The target was a bacterial protein of the GIY-YIG nuclease family, and the sequence used may represent just one domain of it.

Target sequence: MSGERTRGVYVLWLEVSGEVRIGRLGRWRLDGGYAYVGSARGPGGFRRLQRHREVAEGRNPTRRWHIDFLLAVGAWRGAFILETDDPRMECRLARALAERLPPAIPRFGSSDCRCPTHLFAVPDVARFHRLIVELGLRPF

Its binding site combined helical surface, strand and loops. The binder facing it was an 86-residue miniprotein.

Starting binder: MTFKEWYKLNKGNLYKLAEKLAEEYKKEIGAESFELKQAYYEEIDIAQIRMFFYKNGKLIRRAALFAYEEDGEVIIKFSRKFGDEQ

Predicted starting complex, target first:
């Protein structure tokens, strides 16, 4: 038995350059790599990442979440997943990233969480990759 | 030598180390069995062996052994709690 599940949490890794309007958060200038923490605990599980990829590739015009606005203008670099049944794991993961990565946009994707943000800058790609796997995530 | 080349030469030794660590850890935590899954993630140039420990047919612990290159050196790290168990 593998111990793997089809639901959990994820981190998206994006490259974003330019000014972006993000719903009520306003306009922000971004330049570089960014990591977004999200949850895939709904009925579709990790199929949500396929939806995110469709937004990033211009095949889905929906703009429902803060992340959709970044996906629309950014370059997809990858996604990392952690299978879990823990309903609080998204916030725990965001807090863990906050210890090691600079926050990017306050209150991004964190409306139901006491975390300041779920979006972080990635200034050092190799360190980011090591952090991600050490936290238990693997490439999707 | 690249890390990928190092991994090709050393993946067997890394697996043997993971087996030794898992056997010892199984005894320490009172597990009855374990399962290992070895991977090399080319996208990020990191090797990993995930470890799953079972008791009474139930997963009770996840651990992992990692290998990667940092500043010209190969780092091998054992995480005794992994994933949502941290």
């Amino acid at each position: 038995m593998s111990g793997e599940r089809t639901r959990g949490v994820y981190v998206l890794w994006l490259e974003v350059s330019g000014e972006v309007r993000i719903g009520r958060l306003g306009r922000w200038r971004l330049d570089g790599g960014y990591a977004y923490v999200g949850s895939a605990r709904g009925p579709g599980g990790f199929r949500r990442l396929q939806r995110h990829r469709e937004v990033a590739e211009g095949r889905n015009p929906t703009r429902r979440w803060h992340i959709d606005f970044l996906l629309a203008v950014g370059a997809w670099r990858g996604a990392f997943i952690l299978e879990t049944d823990d309903p609080r794991m998204e916030c725990r993961l965001a807090r863990a990233l906050a210890e090691r990565l600079p926050p990017a946009i306050p209150r991004f994707g964190s409306s139901d969480c006491r975390c300041p943000t779920h979006l972080f800058a990635v200034p050092d790609v190799a360190r980011f990759h090591r952090l991600i796997v050490e936290l238990g995530l693997r490439p999707f | 030598m690249t890390f990928k080349e190092w991994y090709k030469l050393n993946k067997g030794n890394l697996y043997k180390l993971a087996e030794k660590l898992a056997e010892e850890y199984k005894k320490e935590i009172g597990a009855e069995s374990f399962e290992l899954k070895q991977a090399y993630y080319e996208e990020i140039d990191i090797a990993q062996i995930r470890m799953f420990f079972y008791k009474n047919g139930k997963l009770i612990r996840r651990a992992a052994l990692f290998a990667y290159e940092e500043d010209g050196e190969v780092i091998i790290k054992f995480s005794r709690k992994f994933g949502d168990e941290q």

On the target, one helical stretch presented H129, R130, V133, E134 and L135, leading through G136 into a strand at L137 to P139. Nearby lay the segment from L82 to D86 and further helical residues, among them M89, R92, L93 and A96. The starting binder rested Y41 on the target's R138 and P139, I46 on H129, R130 and V133, and F66 on V133 and E134, while its E70 and K77 formed salt bridges with R130 and E134, respectively. All structures here were computer-generated, and the effects on binding were predicted from them rather than measured. Each mutant carried one binder edit and was compared with the working design, the best up to that point.

Following K8E, the complex showed greatly improved predicted binding. Neither side chain at this position in the binder's first helix kept any contact with the target, yet the binder settled differently. Its Q48 gained hydrogen bonds to the target backbone at V133 and L137, and its R50 paired with the target's E83. In exchange, binder I44 left the target's F80 and P139, and the K77 salt bridge opened. The new pose probably accounted for the gain, though the contacts did not reveal how a distant charge reversal produced it. K8E entered the working design.

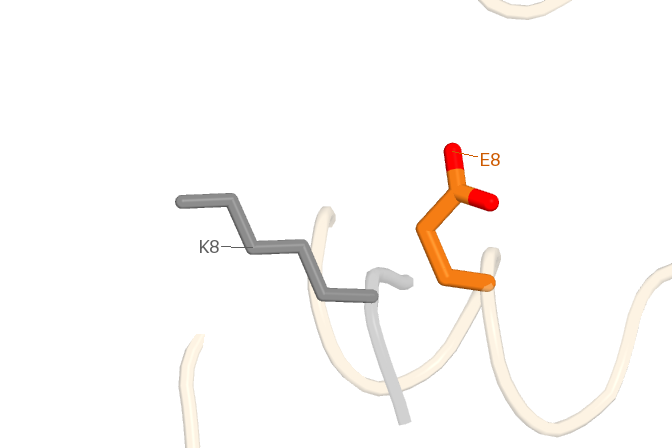
Close-up of K8E, with the old side chain gray and the new one orange; target residues are blue in these views, but none is near enough here. Each close-up shows one of several predicted models, with close polar atoms joined by dashes; the text counts only contacts that most of the models share.

From what the model said, E43V likely diminished binding severely. The loop glutamate had only grazed the target's P139, whereas valine packed against it. However, the pose moved, the binder's I44 and K77 resumed their starting contacts, and its Y41 and Q48 lost their hold on the target's V133. The added nonpolar contact apparently could not make up for that.

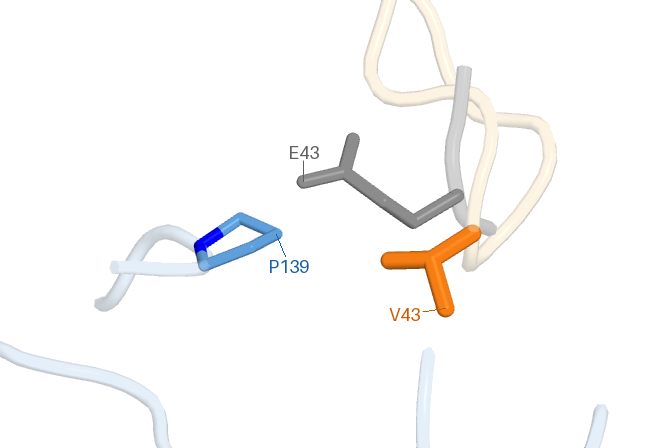
Close-up of E43V with the target's P139.

The predicted binding outlook for E69R was strongly negative. Both side chains, on the binder's third strand, made only glancing contact with the target's R130. The binder shifted, and its Q48 lost the hydrogen bonds to target V133 and L137. Placing a positive charge near an arginine may have contributed, but no direct contact established this.

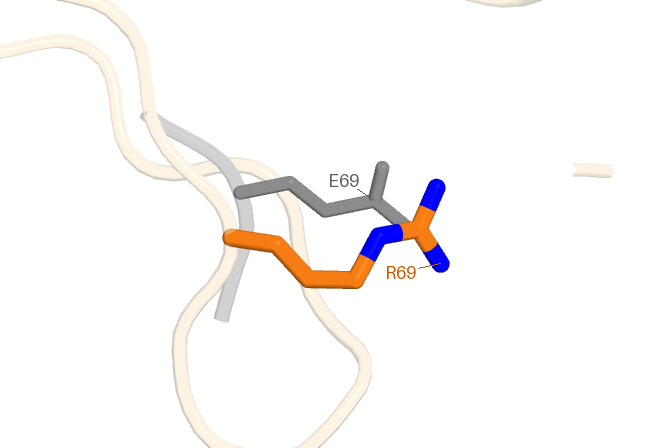
Close-up of E69R, with no target residue near enough to draw.

Model output for R62K indicated badly impaired binding. On the third strand, arginine had lain against the target's L82 and hydrogen-bonded to the backbone of E83. Lysine kept neither contact, and the pose changed, again costing the binder its Q48 bonds. Since the charge was preserved, arginine's longer reach and flat, hydrogen-bonding guanidinium group were probably what mattered.

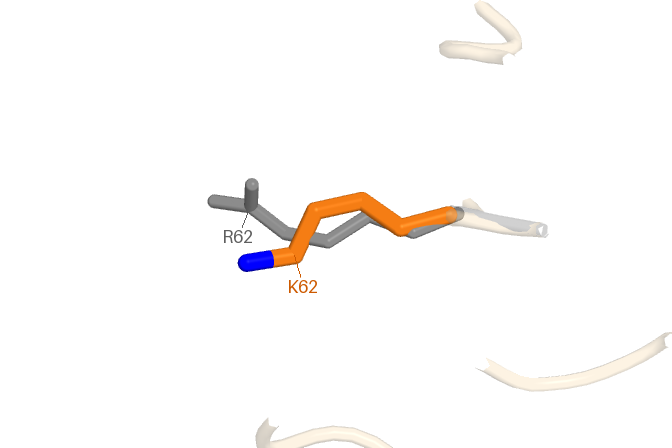
Close-up of R62K, with the old binder laid onto the new pose and no target residue near enough to draw.

Against the working design, the E85S mutant lost heavily on predicted affinity. This glutamate, in the binder's terminal loop, had just brushed the target's R92, and serine had no lasting partner. Elsewhere, binder Q48 lost its bond to target L137, and binder R50 its salt bridge with E83. The small local change did little to explain so large a penalty.

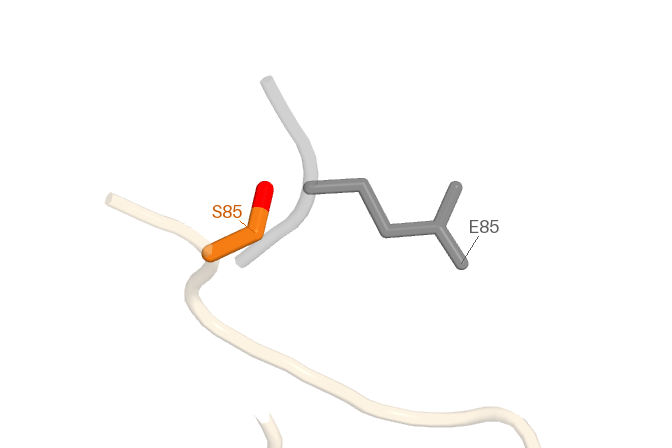
Close-up of E85S, with no target residue near enough to draw.

It seemed from the prediction that Y41R left affinity far lower. The tyrosine, on the first strand, had packed against the target's V133, R138 and P139, and with arginine the binder could not be placed reliably. An aromatic ring plausibly suited the valine and proline, while a positive side chain would have been a poor neighbor for R138.

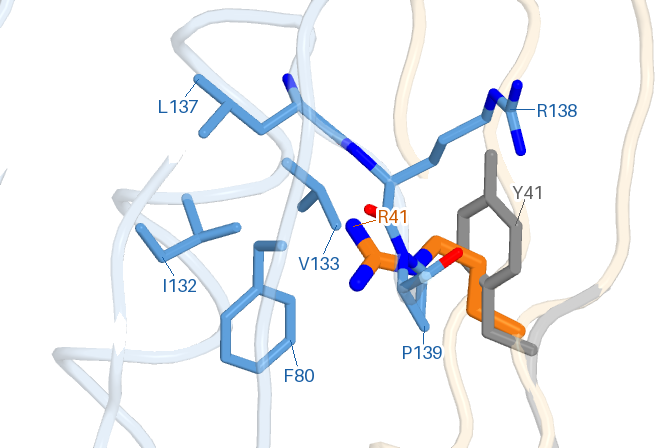
Close-up of Y41R, laid onto the earlier design's pose, with target residues including V133, R138 and P139.

Following F82Q, the complex showed impaired binding in the model. The binder's loop phenylalanine had nestled among the target's L82, M89, R92, L93, A96 and L135, a largely hydrophobic cluster. Glutamine instead touched E134 and L135 and hydrogen-bonded to the backbone of E134 and G136, while binder S79 lost its packing on E134. The new bonds seemed a poor trade for covering so much nonpolar surface.

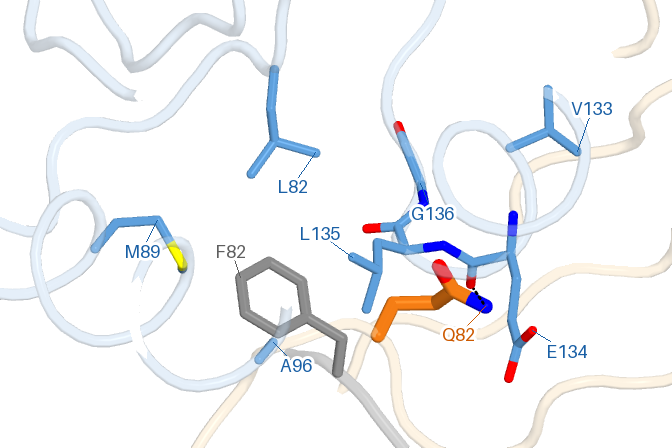
Close-up of F82Q with target residues including L82, M89, A96, E134, L135 and G136.

According to the model, F66H likely weakened binding a great deal. Histidine touched the target's V133 and E134, just as phenylalanine had from this third-strand position. Nevertheless the binder moved, and its Q48 came away from V133 and L137. A polar ring may have sat less comfortably here, although the unchanged local partners left the cause uncertain.

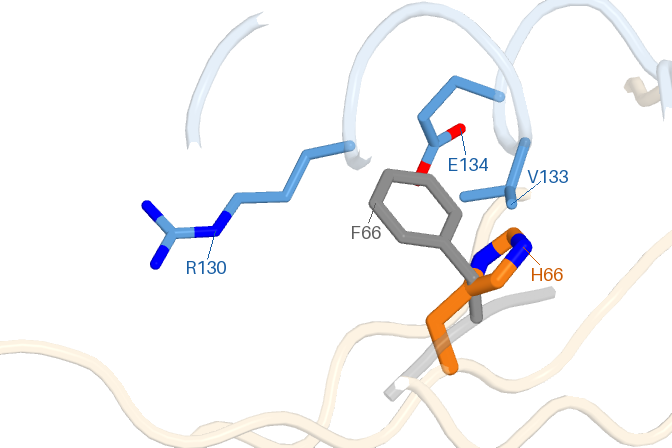
Close-up of F66H with the target's R130, V133 and E134.

For E85L, the computed outlook was also very unfavorable. Where glutamate had scarcely met the target's R92, leucine packed against M89, R92, L93 and L135, and its backbone hydrogen-bonded to R92. These contacts came with a different pose that lacked the binder's Q48 bonds. Leucine may have competed for the patch used by binder F82. In any case, richer contacts at one residue did not make a better interface overall.

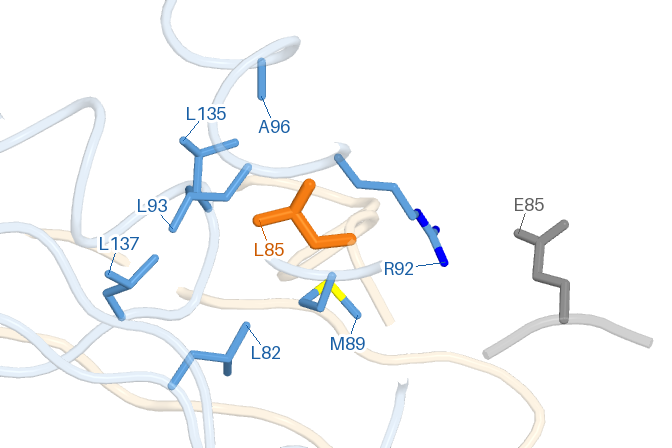
Close-up of E85L, with the old binder laid onto the new pose and target residues including M89, R92, L93 and L135.

The model's output for E85D was sharply reduced binding. Aspartate kept the charge but lost even the faint contact with the target's R92. The binder also lost packing from Q48, R62 and S79 onto the target's V133, L82 and E134, respectively. With serine, leucine and aspartate all disfavored, glutamate's combination of length and charge may have mattered, though its sparse contacts did not show why.

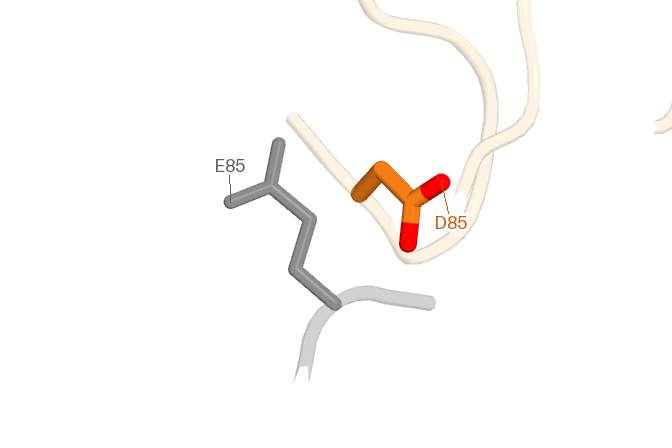
Close-up of E85D, with the old binder laid onto the new pose and no target residue near enough to draw.

Set against the working design, the R50W mutant fell far behind on predicted affinity. This second-strand arginine had formed a salt bridge with the target's E83, despite lying near the like-charged R138. With tryptophan, no dependable pose emerged. Removing the possible repulsion was apparently outweighed by losing the ion pair, adding a rigid, bulky ring, or both.

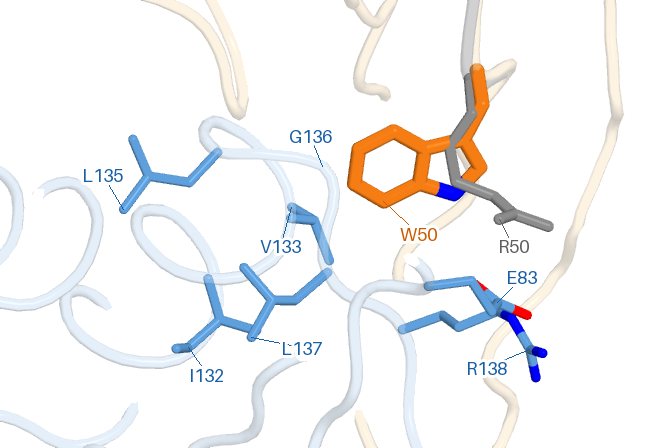
Close-up of R50W, laid onto the earlier design's pose, with target residues including E83, L137 and R138.

D84E appeared to leave modelled affinity much lower. The binder's loop aspartate had packed on the target's M89, close to the negative D86. Glutamate kept the M89 contact and added a hydrogen bond to the target's T84, but the pose shifted and binder Q48 lost its bonds. The longer side chain may have gained its partner at the expense of the wider fit.

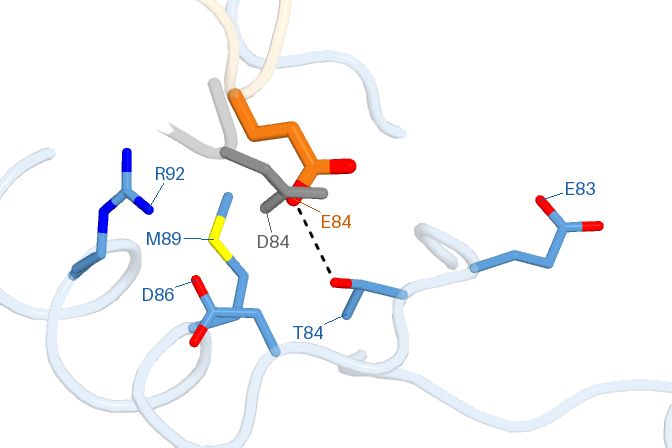
Close-up of D84E with target residues including T84, D86 and M89.

Following F66A, the complex showed improved predicted binding. Alanine gave up phenylalanine's contact with the target's V133 but still touched E134. Around it, binder Y68 gained a hydrogen bond to E134, binder K77 packed against that same residue, and the backbone of binder E69 bonded to the target's R130. Removing the ring probably let these neighbors approach the target helix, which the still bulky histidine would not have allowed in the same way. F66A joined K8E in the working design.

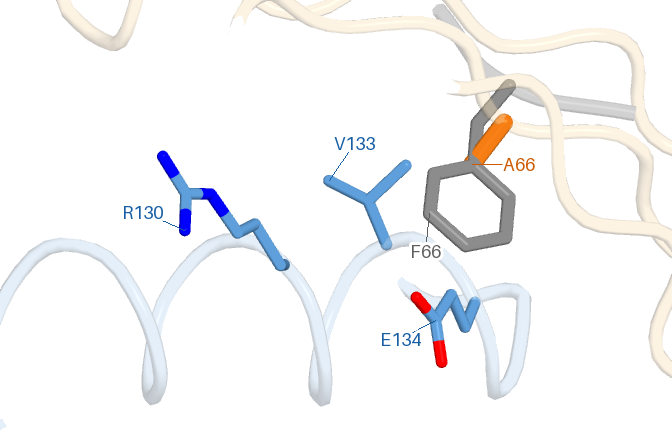
Close-up of F66A with the target's R130, V133 and E134.

From what the model said, S79K likely diminished binding. Serine, on the fourth strand, had both packed against the target's E134 and hydrogen-bonded to its backbone. Lysine kept only the packing and formed no salt bridge, despite its complementary charge. This suggested that the backbone bond was the valuable part.

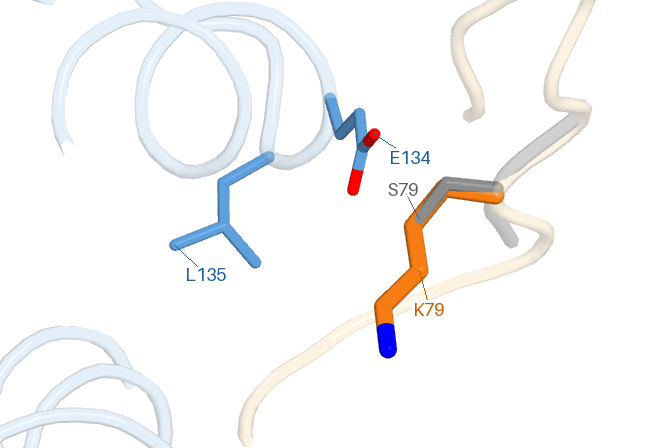
Close-up of S79K with the target's E134 and L135.

The predicted outlook for I46L was deeply negative. From the second strand, isoleucine had packed against the target's H129, R130 and V133, whereas the leucine mutant had no trustworthy placement. The two residues are isomers, so shape was the likely issue: isoleucine branches next to the backbone, which favors strands and may have fitted this surface better.

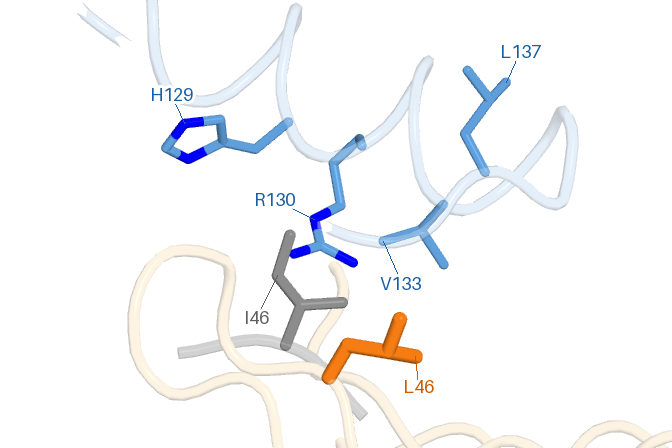
Close-up of I46L with the target's H129, R130, V133 and L137.

Model output for S79N showed essentially unaltered binding. Like serine, asparagine packed against the target's E134 and hydrogen-bonded to its backbone. Taken with the lysine result, this suggested that a short polar side chain able to make that bond was sufficient. The working design kept serine.

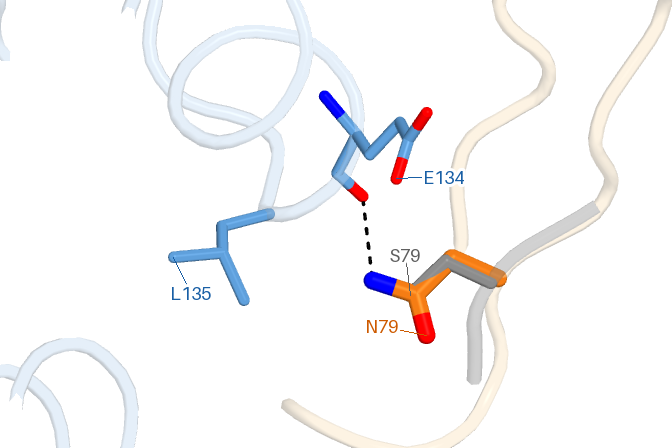
Close-up of S79N with the target's E134 and L135.

Against the working design, the A47K mutant lost by a wide margin on predicted affinity. Alanine had only skimmed the target's V133, and lysine left the model without a convincing pose. Position 47 lay between the binder's I46 and Q48, so a long, charged side chain may have disturbed that strand, but the contacts could not settle the matter.

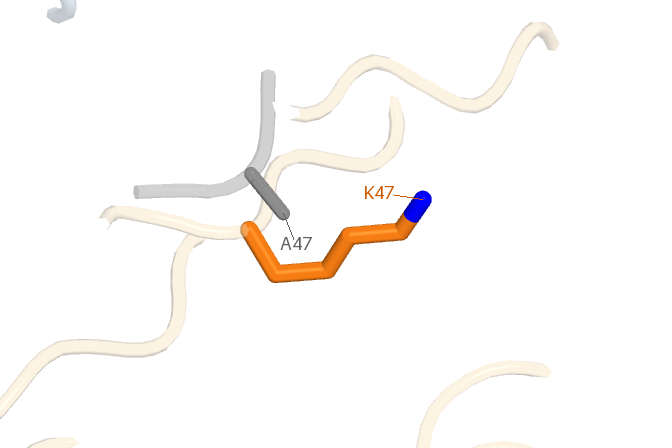
Close-up of A47K, with no target residue near enough to draw.

The best design overall therefore carried K8E and F66A. It was predicted to bind far better than the starting binder, and its interface was modelled with confidence.

Final binder: MTFKEWYELNKGNLYKLAEKLAEEYKKEIGAESFELKQAYYEEIDIAQIRMFFYKNGKLIRRAALAAYEEDGEVIIKFSRKFGDEQ

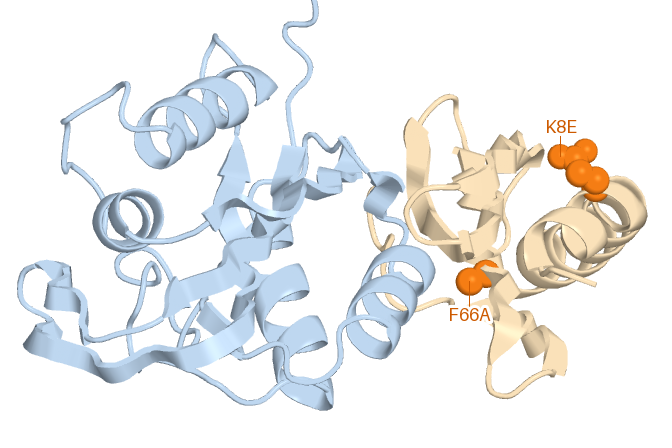
The whole final complex, with the target pale blue, the binder pale orange and the side chains that differ from the start as orange spheres.

For this target, the predictions favored three well-fitted hydrophobic contacts from the binder: aromatic Y41 over the target's V133, R138 and P139, branched I46 against H129, R130 and V133, and F82 in the cluster around M89, L93 and L135. They also favored hydrogen bonds to the target's backbone, from binder Q48 to V133 and L137, from R62 to E83, and from serine or asparagine at 79 to E134. Q48 was never edited, so its importance was inferred from how often its contacts vanished in poorer mutants. A small residue at 66 was preferred, apparently letting binder Y68, E69 and K77 engage the target's R130 and E134. In the final complex, binder E70 and K81 also formed salt bridges with the target's R130 and E99, respectively.

Away from the main contacts, the predictions favored glutamate at binder positions 8, 43, 69 and 85, aspartate at 84 and alanine at 47. Arginine was preferred to tryptophan at 50, although its salt bridge was absent from the final complex. The predictions argued against charged or polar replacements for the hydrophobic anchors, against assuming that conservative swaps were harmless, and against adding a local contact at the cost of the pose as a whole.